Scientist: A proline set in a strand, close to exposed leucines, marks this site on the ribosome maturation factor RimM. I have the target and a starting nanobody, each numbered sequentially along its chain.

Target: MTSTPSPSTADPNSTNDWLPVGTLVGAQGLKGELRLNPASDFPERFTEPGTRWLQAKGSAPKEVELLEGRQLPGKSLYVVRLKGVNNRASAEALVGCTVLVPAKDRPELAEGEFHLLDLVGLEARLAGSDEPIGTVSNLISGGNDLLEIKLNSGKTVLVPFVEAIVPDVQLEEGWLLLTPPPGLLEL

Starting nanobody: QVKLQESGGGLVQPGESLTLSCAVSVRLSDLAMTGWYRQAPGKQREMVASIFSGGITQYLDSVKGRFTVSRDNTKNTVKLQMNSLKPEDTAIYYCNALLVLRGEADMYWGQGTQVTVSS

In silico complex, binder last:
Amino acid sequence: MTSTPSPSTADPNSTNDWLPVGTLVGAQGLKGELRLNPASDFPERFTEPGTRWLQAKGSAPKEVELLEGRQLPGKSLYVVRLKGVNNRASAEALVGCTVLVPAKDRPELAEGEFHLLDLVGLEARLAGSDEPIGTVSNLISGGNDLLEIKLNSGKTVLVPFVEAIVPDVQLEEGWLLLTPPPGLLEL
Amino acid sequence: QVKLQESGGGLVQPGESLTLSCAVSVRLSDLAMTGWYRQAPGKQREMVASIFSGGITQYLDSVKGRFTVSRDNTKNTVKLQMNSLKPEDTAIYYCNALLVLRGEADMYWGQGTQVTVSS
């Protein structure tokens, strides 16, 4: 019996696992705030508290906590506050880092990452129904994971393998839940 | 928040081609999927083509080989090249975008552009 290598193993240094959303470009004031040049049009990436990652050139991403952020009036730049960055010297040490978020959130599994062999054969179900609409036939990876679903009709479709669209994966029970955009399953 | 504006629709003869274009108000790299839907009179809106964030494309069976979806990330533009048009392709064509942010998926739509293939 041979094991197939996992197609979904994340490389922590792979750019395919991360979305760069901005760059820290300067210290703001004396209390550790940082000016951020955005590479995303969504203010939530810079204003909503939560986990972000910073990457200095040549280094692995390091986890940080965004505490708050605001856009400078009349400018594209944001000013952000990071946990533990409380003075200008600490802020200046971070200038030049790229701000990252995960490229796409994979569905959660308590026991780690999914493998192709774990997913193939699972029943695909829609919210509110135990009746399967198809089965998983493949996981297409390469930075942007897509589930291939063979529908009961015999057609195959591709669905983004992200938590918002595949919110529940039940390996032992043999099914997963889909909440796809309208029309995606009819392609 | 995400605004989409289609252009390029029109009246054509069977067998002719059209190119639809969609200007997107945000970076395409922020979107999980972009694509095109269509709605003919009296029918439900149907997805015609999609292009995922990694560049993989997917098509409705009736348009495979005739339609090609593409994008220009530097211009925030999504295009639909429609070749060998048939009267059954007559519909309003809508650009769409799927935003996945903080575990929620939201769909955004343009106003639509009419494509008419004379019979």

How do they meet?

Colleague: That proline is the target's Pro160, and the binder's Phe52 lies against it, Leu146 and Leu158. The binder's framework reaches the target's Pro182 to Leu187 stretch, while CDR1 sits near the target's Asp41 and Phe42. Every structure and binding effect we discuss is computed, not measured.

Scientist: What does the binder change p.Asp30Leu do in CDR1?

Colleague: Predicted affinity stays about level. Asp30 hydrogen-bonds to the target's Ser40 and Asp41 backbone and forms a salt bridge with Arg45, whereas leucine finds no stable partner. Asp30 also lies near the negative charge of Asp41, so relief from repulsion may offset the lost bonds. We keep the starting design as the baseline.

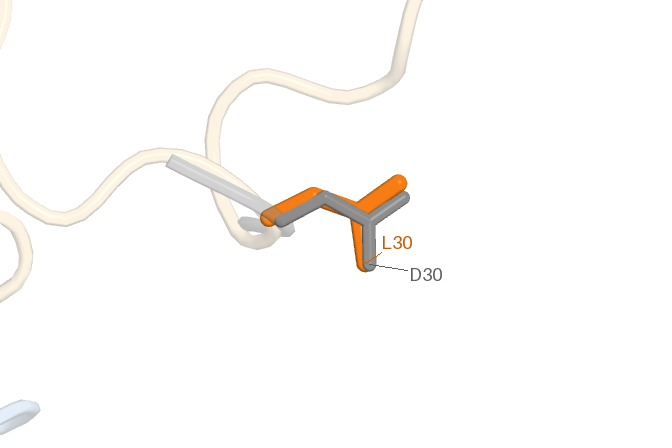
Close-up of p.Asp30Leu, with the old side chain gray and the new one orange; target residues, blue in these views, are too distant to be drawn here. In every panel, a dashed line is a polar contact in that particular model; the text follows the consensus of the predictions, so the two can differ.

Scientist: And p.Phe52Tyr, in CDR2?

Colleague: There is no real change in predicted affinity. Tyrosine keeps the ring against the target's Leu146 and Pro160, and trades packing with Leu158 for a hydrogen bond to its backbone. The exchange seems even, and Phe52 stays.

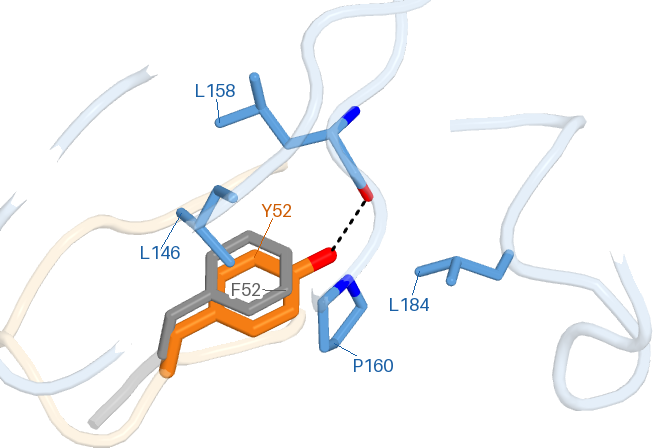
The p.Phe52Tyr change with target Leu146, Leu158, Pro160 and Leu184.

Scientist: What about p.Val26Pro, in CDR1?

Colleague: Predicted affinity rises, and this variant becomes the baseline. Val26 rests against the target's Asp41 and Phe42, but proline makes no lasting contact, and the binder's Val2 and Arg27 lose some packing too. The contacts don't explain the gain. Proline restricts the backbone, so it may favor a useful loop shape.

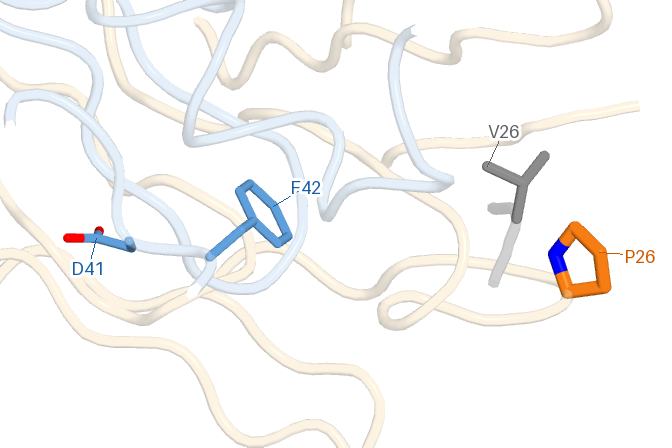
The p.Val26Pro change with target Asp41 and Phe42.

Scientist: With Pro26 in place, how does p.Ser50Gly fare in CDR2?

Colleague: It leaves predicted affinity much the same and isn't kept. Serine only grazes the target's Leu184 and Leu187, and glycine just Leu187. The binder's Phe52 picks up contact with Leu184, to no evident benefit.

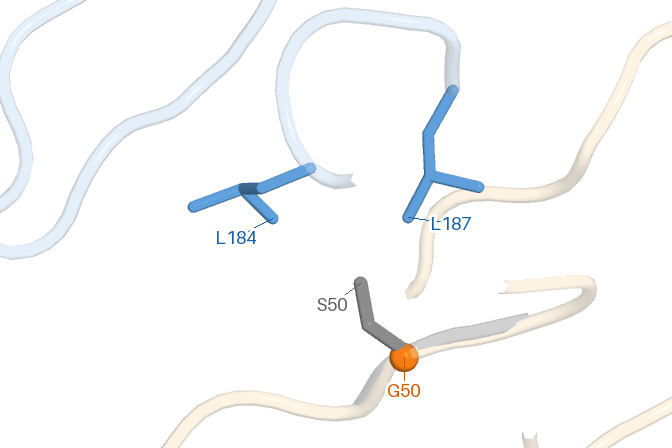
The p.Ser50Gly change with target Leu184 and Leu187.

Scientist: What happens with p.Phe52Val?

Colleague: Predicted affinity falls, so the baseline stands. Phenylalanine spans the target's Leu146, Leu158 and Pro160, while valine reaches only Leu146. Both are hydrophobic, so the likely problem is size: a short branched side chain cannot cover the surface that either aromatic ring does.

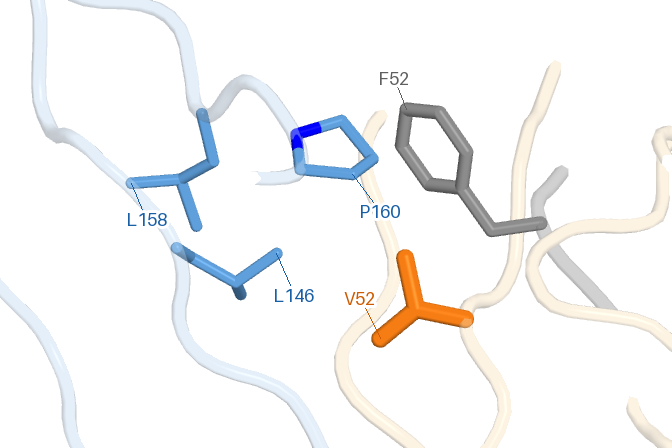
The p.Phe52Val change with target Leu146, Leu158 and Pro160.

Scientist: Farther along CDR2, what does p.Tyr59Leu do?

Colleague: Predicted affinity hardly moves, and we keep tyrosine. Either side chain merely brushes the target's Leu187, so the ring seems to add little here.

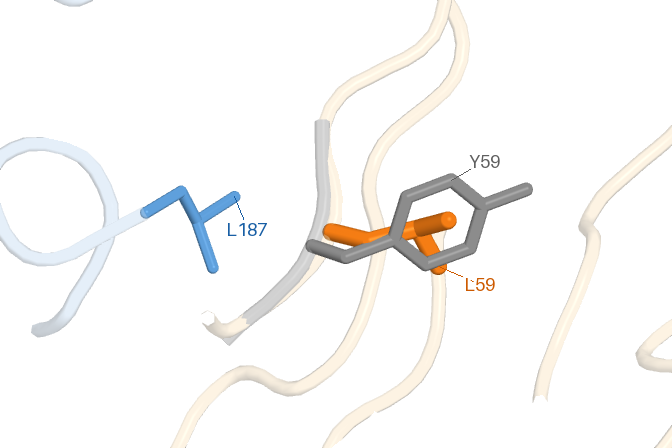
The p.Tyr59Leu change with target Leu187.

Scientist: And its neighbor, with p.Gln58Lys?

Colleague: This variant matches the baseline in predicted affinity and doesn't replace it. Glutamine hydrogen-bonds to the backbone of the target's Leu158, and lysine bonds to that of Thr156 instead. Both lie along Leu158 and Leu187, so one long polar side chain seems to stand in for the other. The binder's Phe52 again gains Leu184.

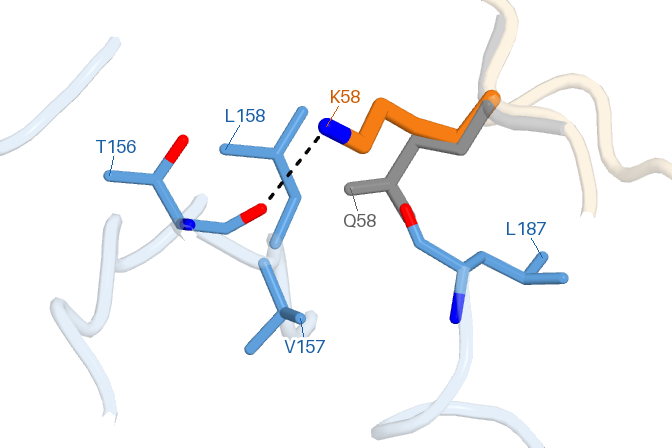
The p.Gln58Lys change with target Thr156, Val157, Leu158 and Leu187.

Scientist: How about p.Tyr59Ile?

Colleague: Predicted affinity is essentially unchanged, so Tyr59 remains. Isoleucine skims the target's Leu187 just as tyrosine and leucine do, which suggests a tolerant position at the rim.

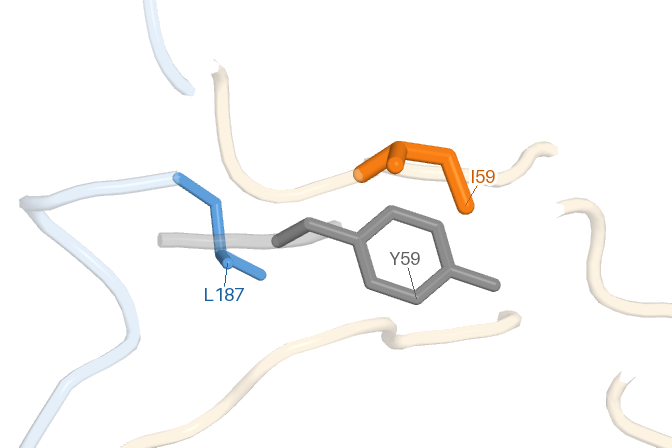
The p.Tyr59Ile change with target Leu187.

Scientist: In CDR3, what comes of p.Leu98Thr?

Colleague: A fall in predicted affinity, so Leu98 stays. In the baseline, leucine lightly touches the target's Pro160 and Ile165, while threonine lightly touches Pro181, and the binder's Met107 gains Pro182. Such faint contacts explain little. A smaller, more polar residue may suit these hydrophobic surroundings less well, or give the loop less support.

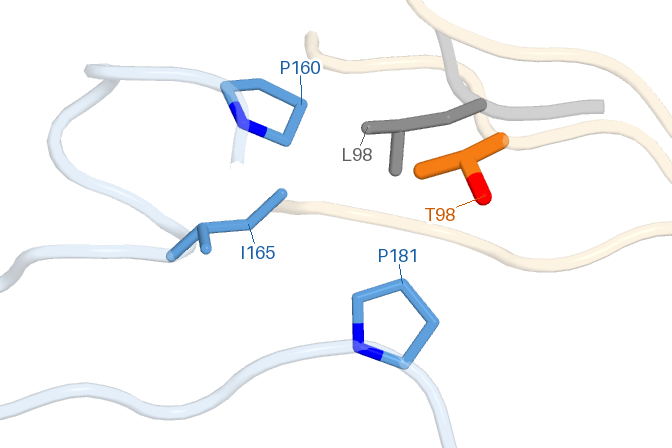
The p.Leu98Thr change with target Pro160, Ile165 and Pro181.

Scientist: And p.Glu104Asp, in the same loop?

Colleague: Predicted affinity holds steady, and the change is left out. Both acids only just reach the target's Ala164, so shortening the side chain while keeping its charge alters little.

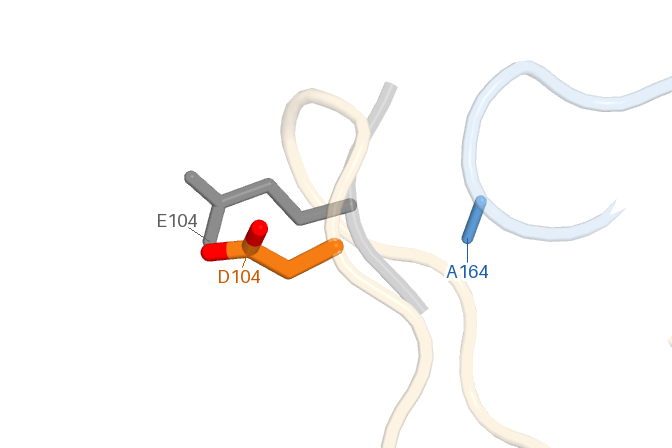
The p.Glu104Asp change with target Ala164.

Scientist: Back in CDR2, what does p.Gln58Ala do?

Colleague: Here predicted affinity rises, making Ala58 part of the baseline alongside Pro26. Alanine gives up glutamine's hydrogen bond and packing with the target's Leu158 but keeps Leu187, and the binder shifts its pose. A small nonpolar side chain may let the surfaces settle together in a way that glutamine and lysine don't. The binder's Phe52 also gains Leu184, though that happens with Gly50 and Lys58 too, so it is unlikely to be the whole reason.

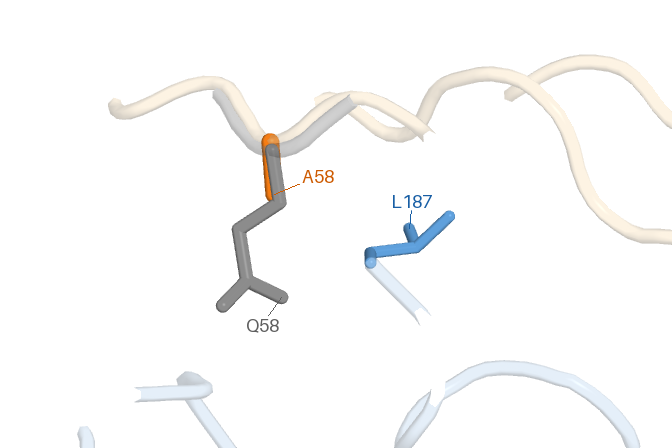
The p.Gln58Ala change with target Leu187.

Scientist: On that baseline, what about p.Ile56Thr in CDR2?

Colleague: It makes little difference to predicted affinity, and Ile56 is retained. Isoleucine contacts the target's Ile140 and Leu146, and threonine only Leu146. The reach to Ile140 appears dispensable.

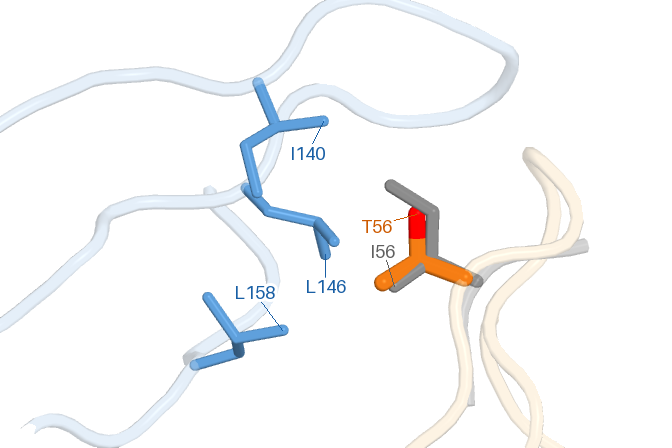
The p.Ile56Thr change with target Ile140, Leu146 and Leu158.

Scientist: How does p.Gly103Thr fare in CDR3?

Colleague: Predicted affinity neither rises nor falls appreciably, so glycine stays. It sits at the fringe of the target's Glu163 and Ala164, while threonine leans on Glu163. There is room for a side chain, but this one brings no clear advantage.

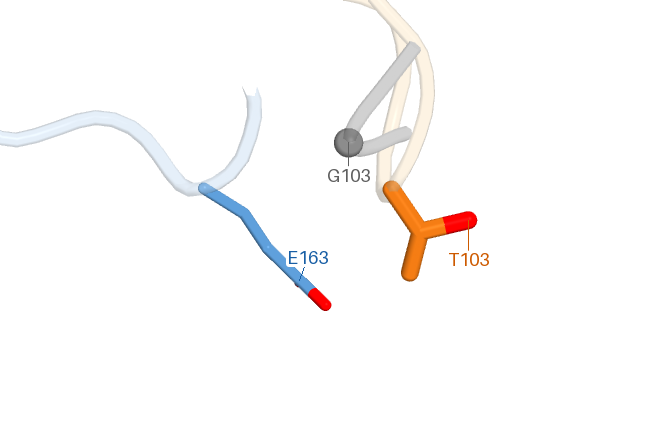
The p.Gly103Thr change with target Glu163.

Scientist: And p.Arg102Gly, beside it?

Colleague: Predicted affinity is about the same, and the baseline carries on. Neither arginine nor glycine holds a persistent contact with the target in this pose, which probably explains why losing a large charged side chain matters so little.

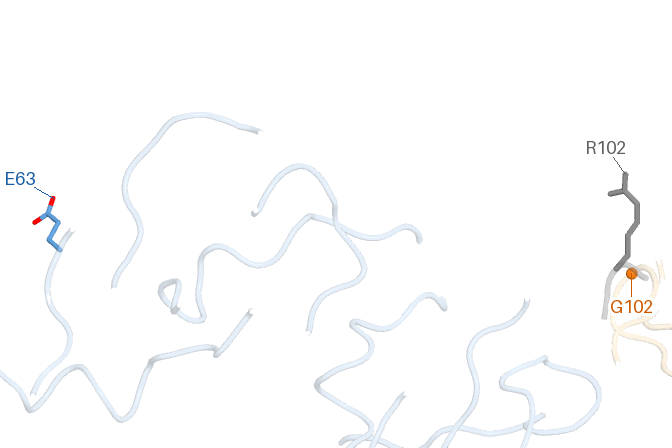
The p.Arg102Gly change with target Glu63.

Scientist: What does p.Phe52Val do now that Ala58 is present?

Colleague: Predicted affinity falls sharply, and Phe52 stays. The ring now covers the target's Leu184 as well as Leu146, Leu158 and Pro160, and valine again keeps only Leu146. The pose shifts, and the binder's Ser53 loses its hydrogen bond to the backbone of the target's Asn144. The binder's Met33 moves onto Pro160 without making up the loss. This baseline seems to depend on the ring more than the earlier one does.

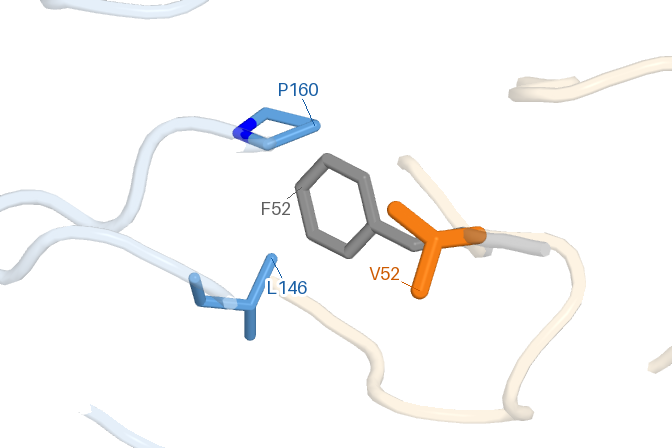
The p.Phe52Val change in the Ala58 background, with target Leu146 and Pro160.

Scientist: What about p.Gly54Ser, also in CDR2?

Colleague: Predicted affinity shows no clear movement, so we keep Gly54. It lies just within reach of the target's Gly142 and Gly143. Serine makes firmer contact with Gly142, apparently too modest an addition to matter.

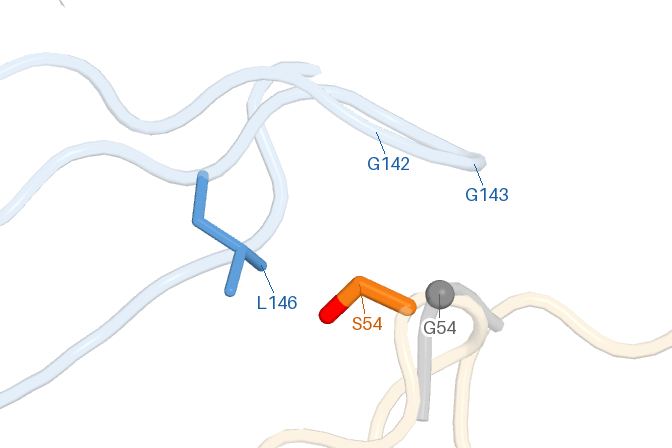
The p.Gly54Ser change with target Gly142, Gly143 and Leu146.

Scientist: And p.Ala32Leu, in CDR1?

Colleague: With leucine, predicted affinity rises, and the change joins the baseline. Alanine scarcely reaches the target's Asn144, whereas leucine fits against Asn144, Pro160 and Val162. The pose shifts, and the binder's Val100 moves from Val162 to Ala164. The larger hydrophobic side chain probably fills space that alanine leaves open, extending the packing around the proline that Phe52 already touches.

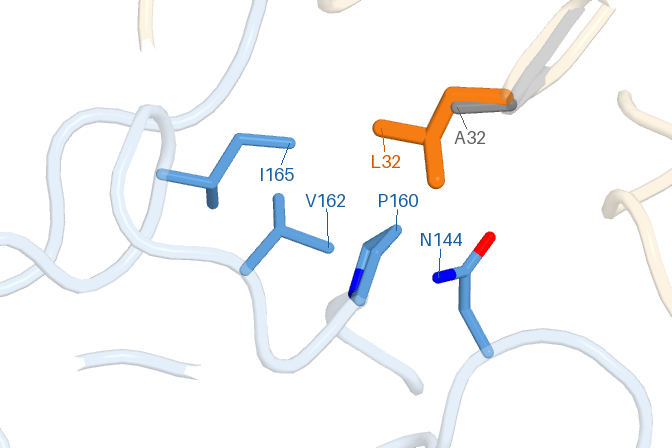
The p.Ala32Leu change with target Asn144, Pro160, Val162 and Ile165.

Scientist: Which design comes out best overall?

Colleague: The one carrying p.Val26Pro/p.Ala32Leu/p.Gln58Ala. Its predicted affinity is far above that of the start, and its interface is modelled with confidence.

Final nanobody: QVKLQESGGGLVQPGESLTLSCAVSPRLSDLLMTGWYRQAPGKQREMVASIFSGGITAYLDSVKGRFTVSRDNTKNTVKLQMNSLKPEDTAIYYCNALLVLRGEADMYWGQGTQVTVSS

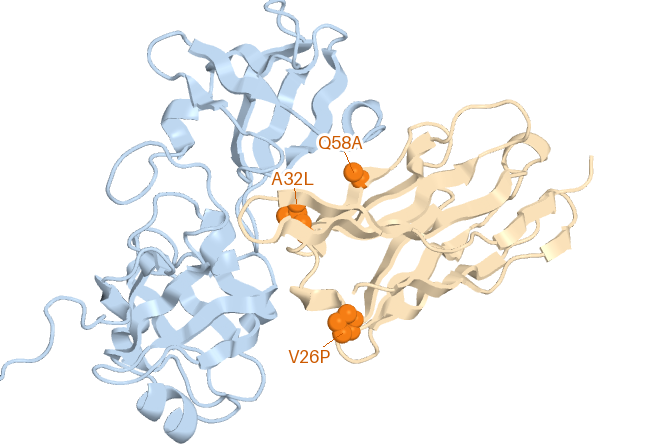
The whole final complex, with the target pale blue, the binder pale orange and the side chains that differ from the start as orange spheres.

Scientist: So what does this target want from a binder?

Colleague: The predictions favor hydrophobic cover around the target's Pro160. That means an aromatic ring at binder position 52, spanning Leu146, Leu158, Pro160 and Leu184, and a leucine-sized side chain at 32, reaching Asn144, Pro160 and Val162. They also favor a small alanine at 58 beside the target's Leu187, leucine at 98, and proline at 26, perhaps for loop shape.

Around that center, the binder's Met47 lies against the target's Gly183, Leu184 and Leu187, and its Met107 against Pro181 and Pro182. Polar links run from the binder's Ser53 to Asn144, Tyr37 to the Pro182 backbone, and Asp61 to Lys155, though no variant changes these residues to show their worth.

The changes to avoid, by these predictions, are shrinking the ring at 52 to valine and putting threonine at 98. Long polar side chains at 58 do less well than alanine despite their hydrogen bonds, and the substitutions tried at 30, 50, 54, 56, 59 and 102 to 104 offer little predicted gain.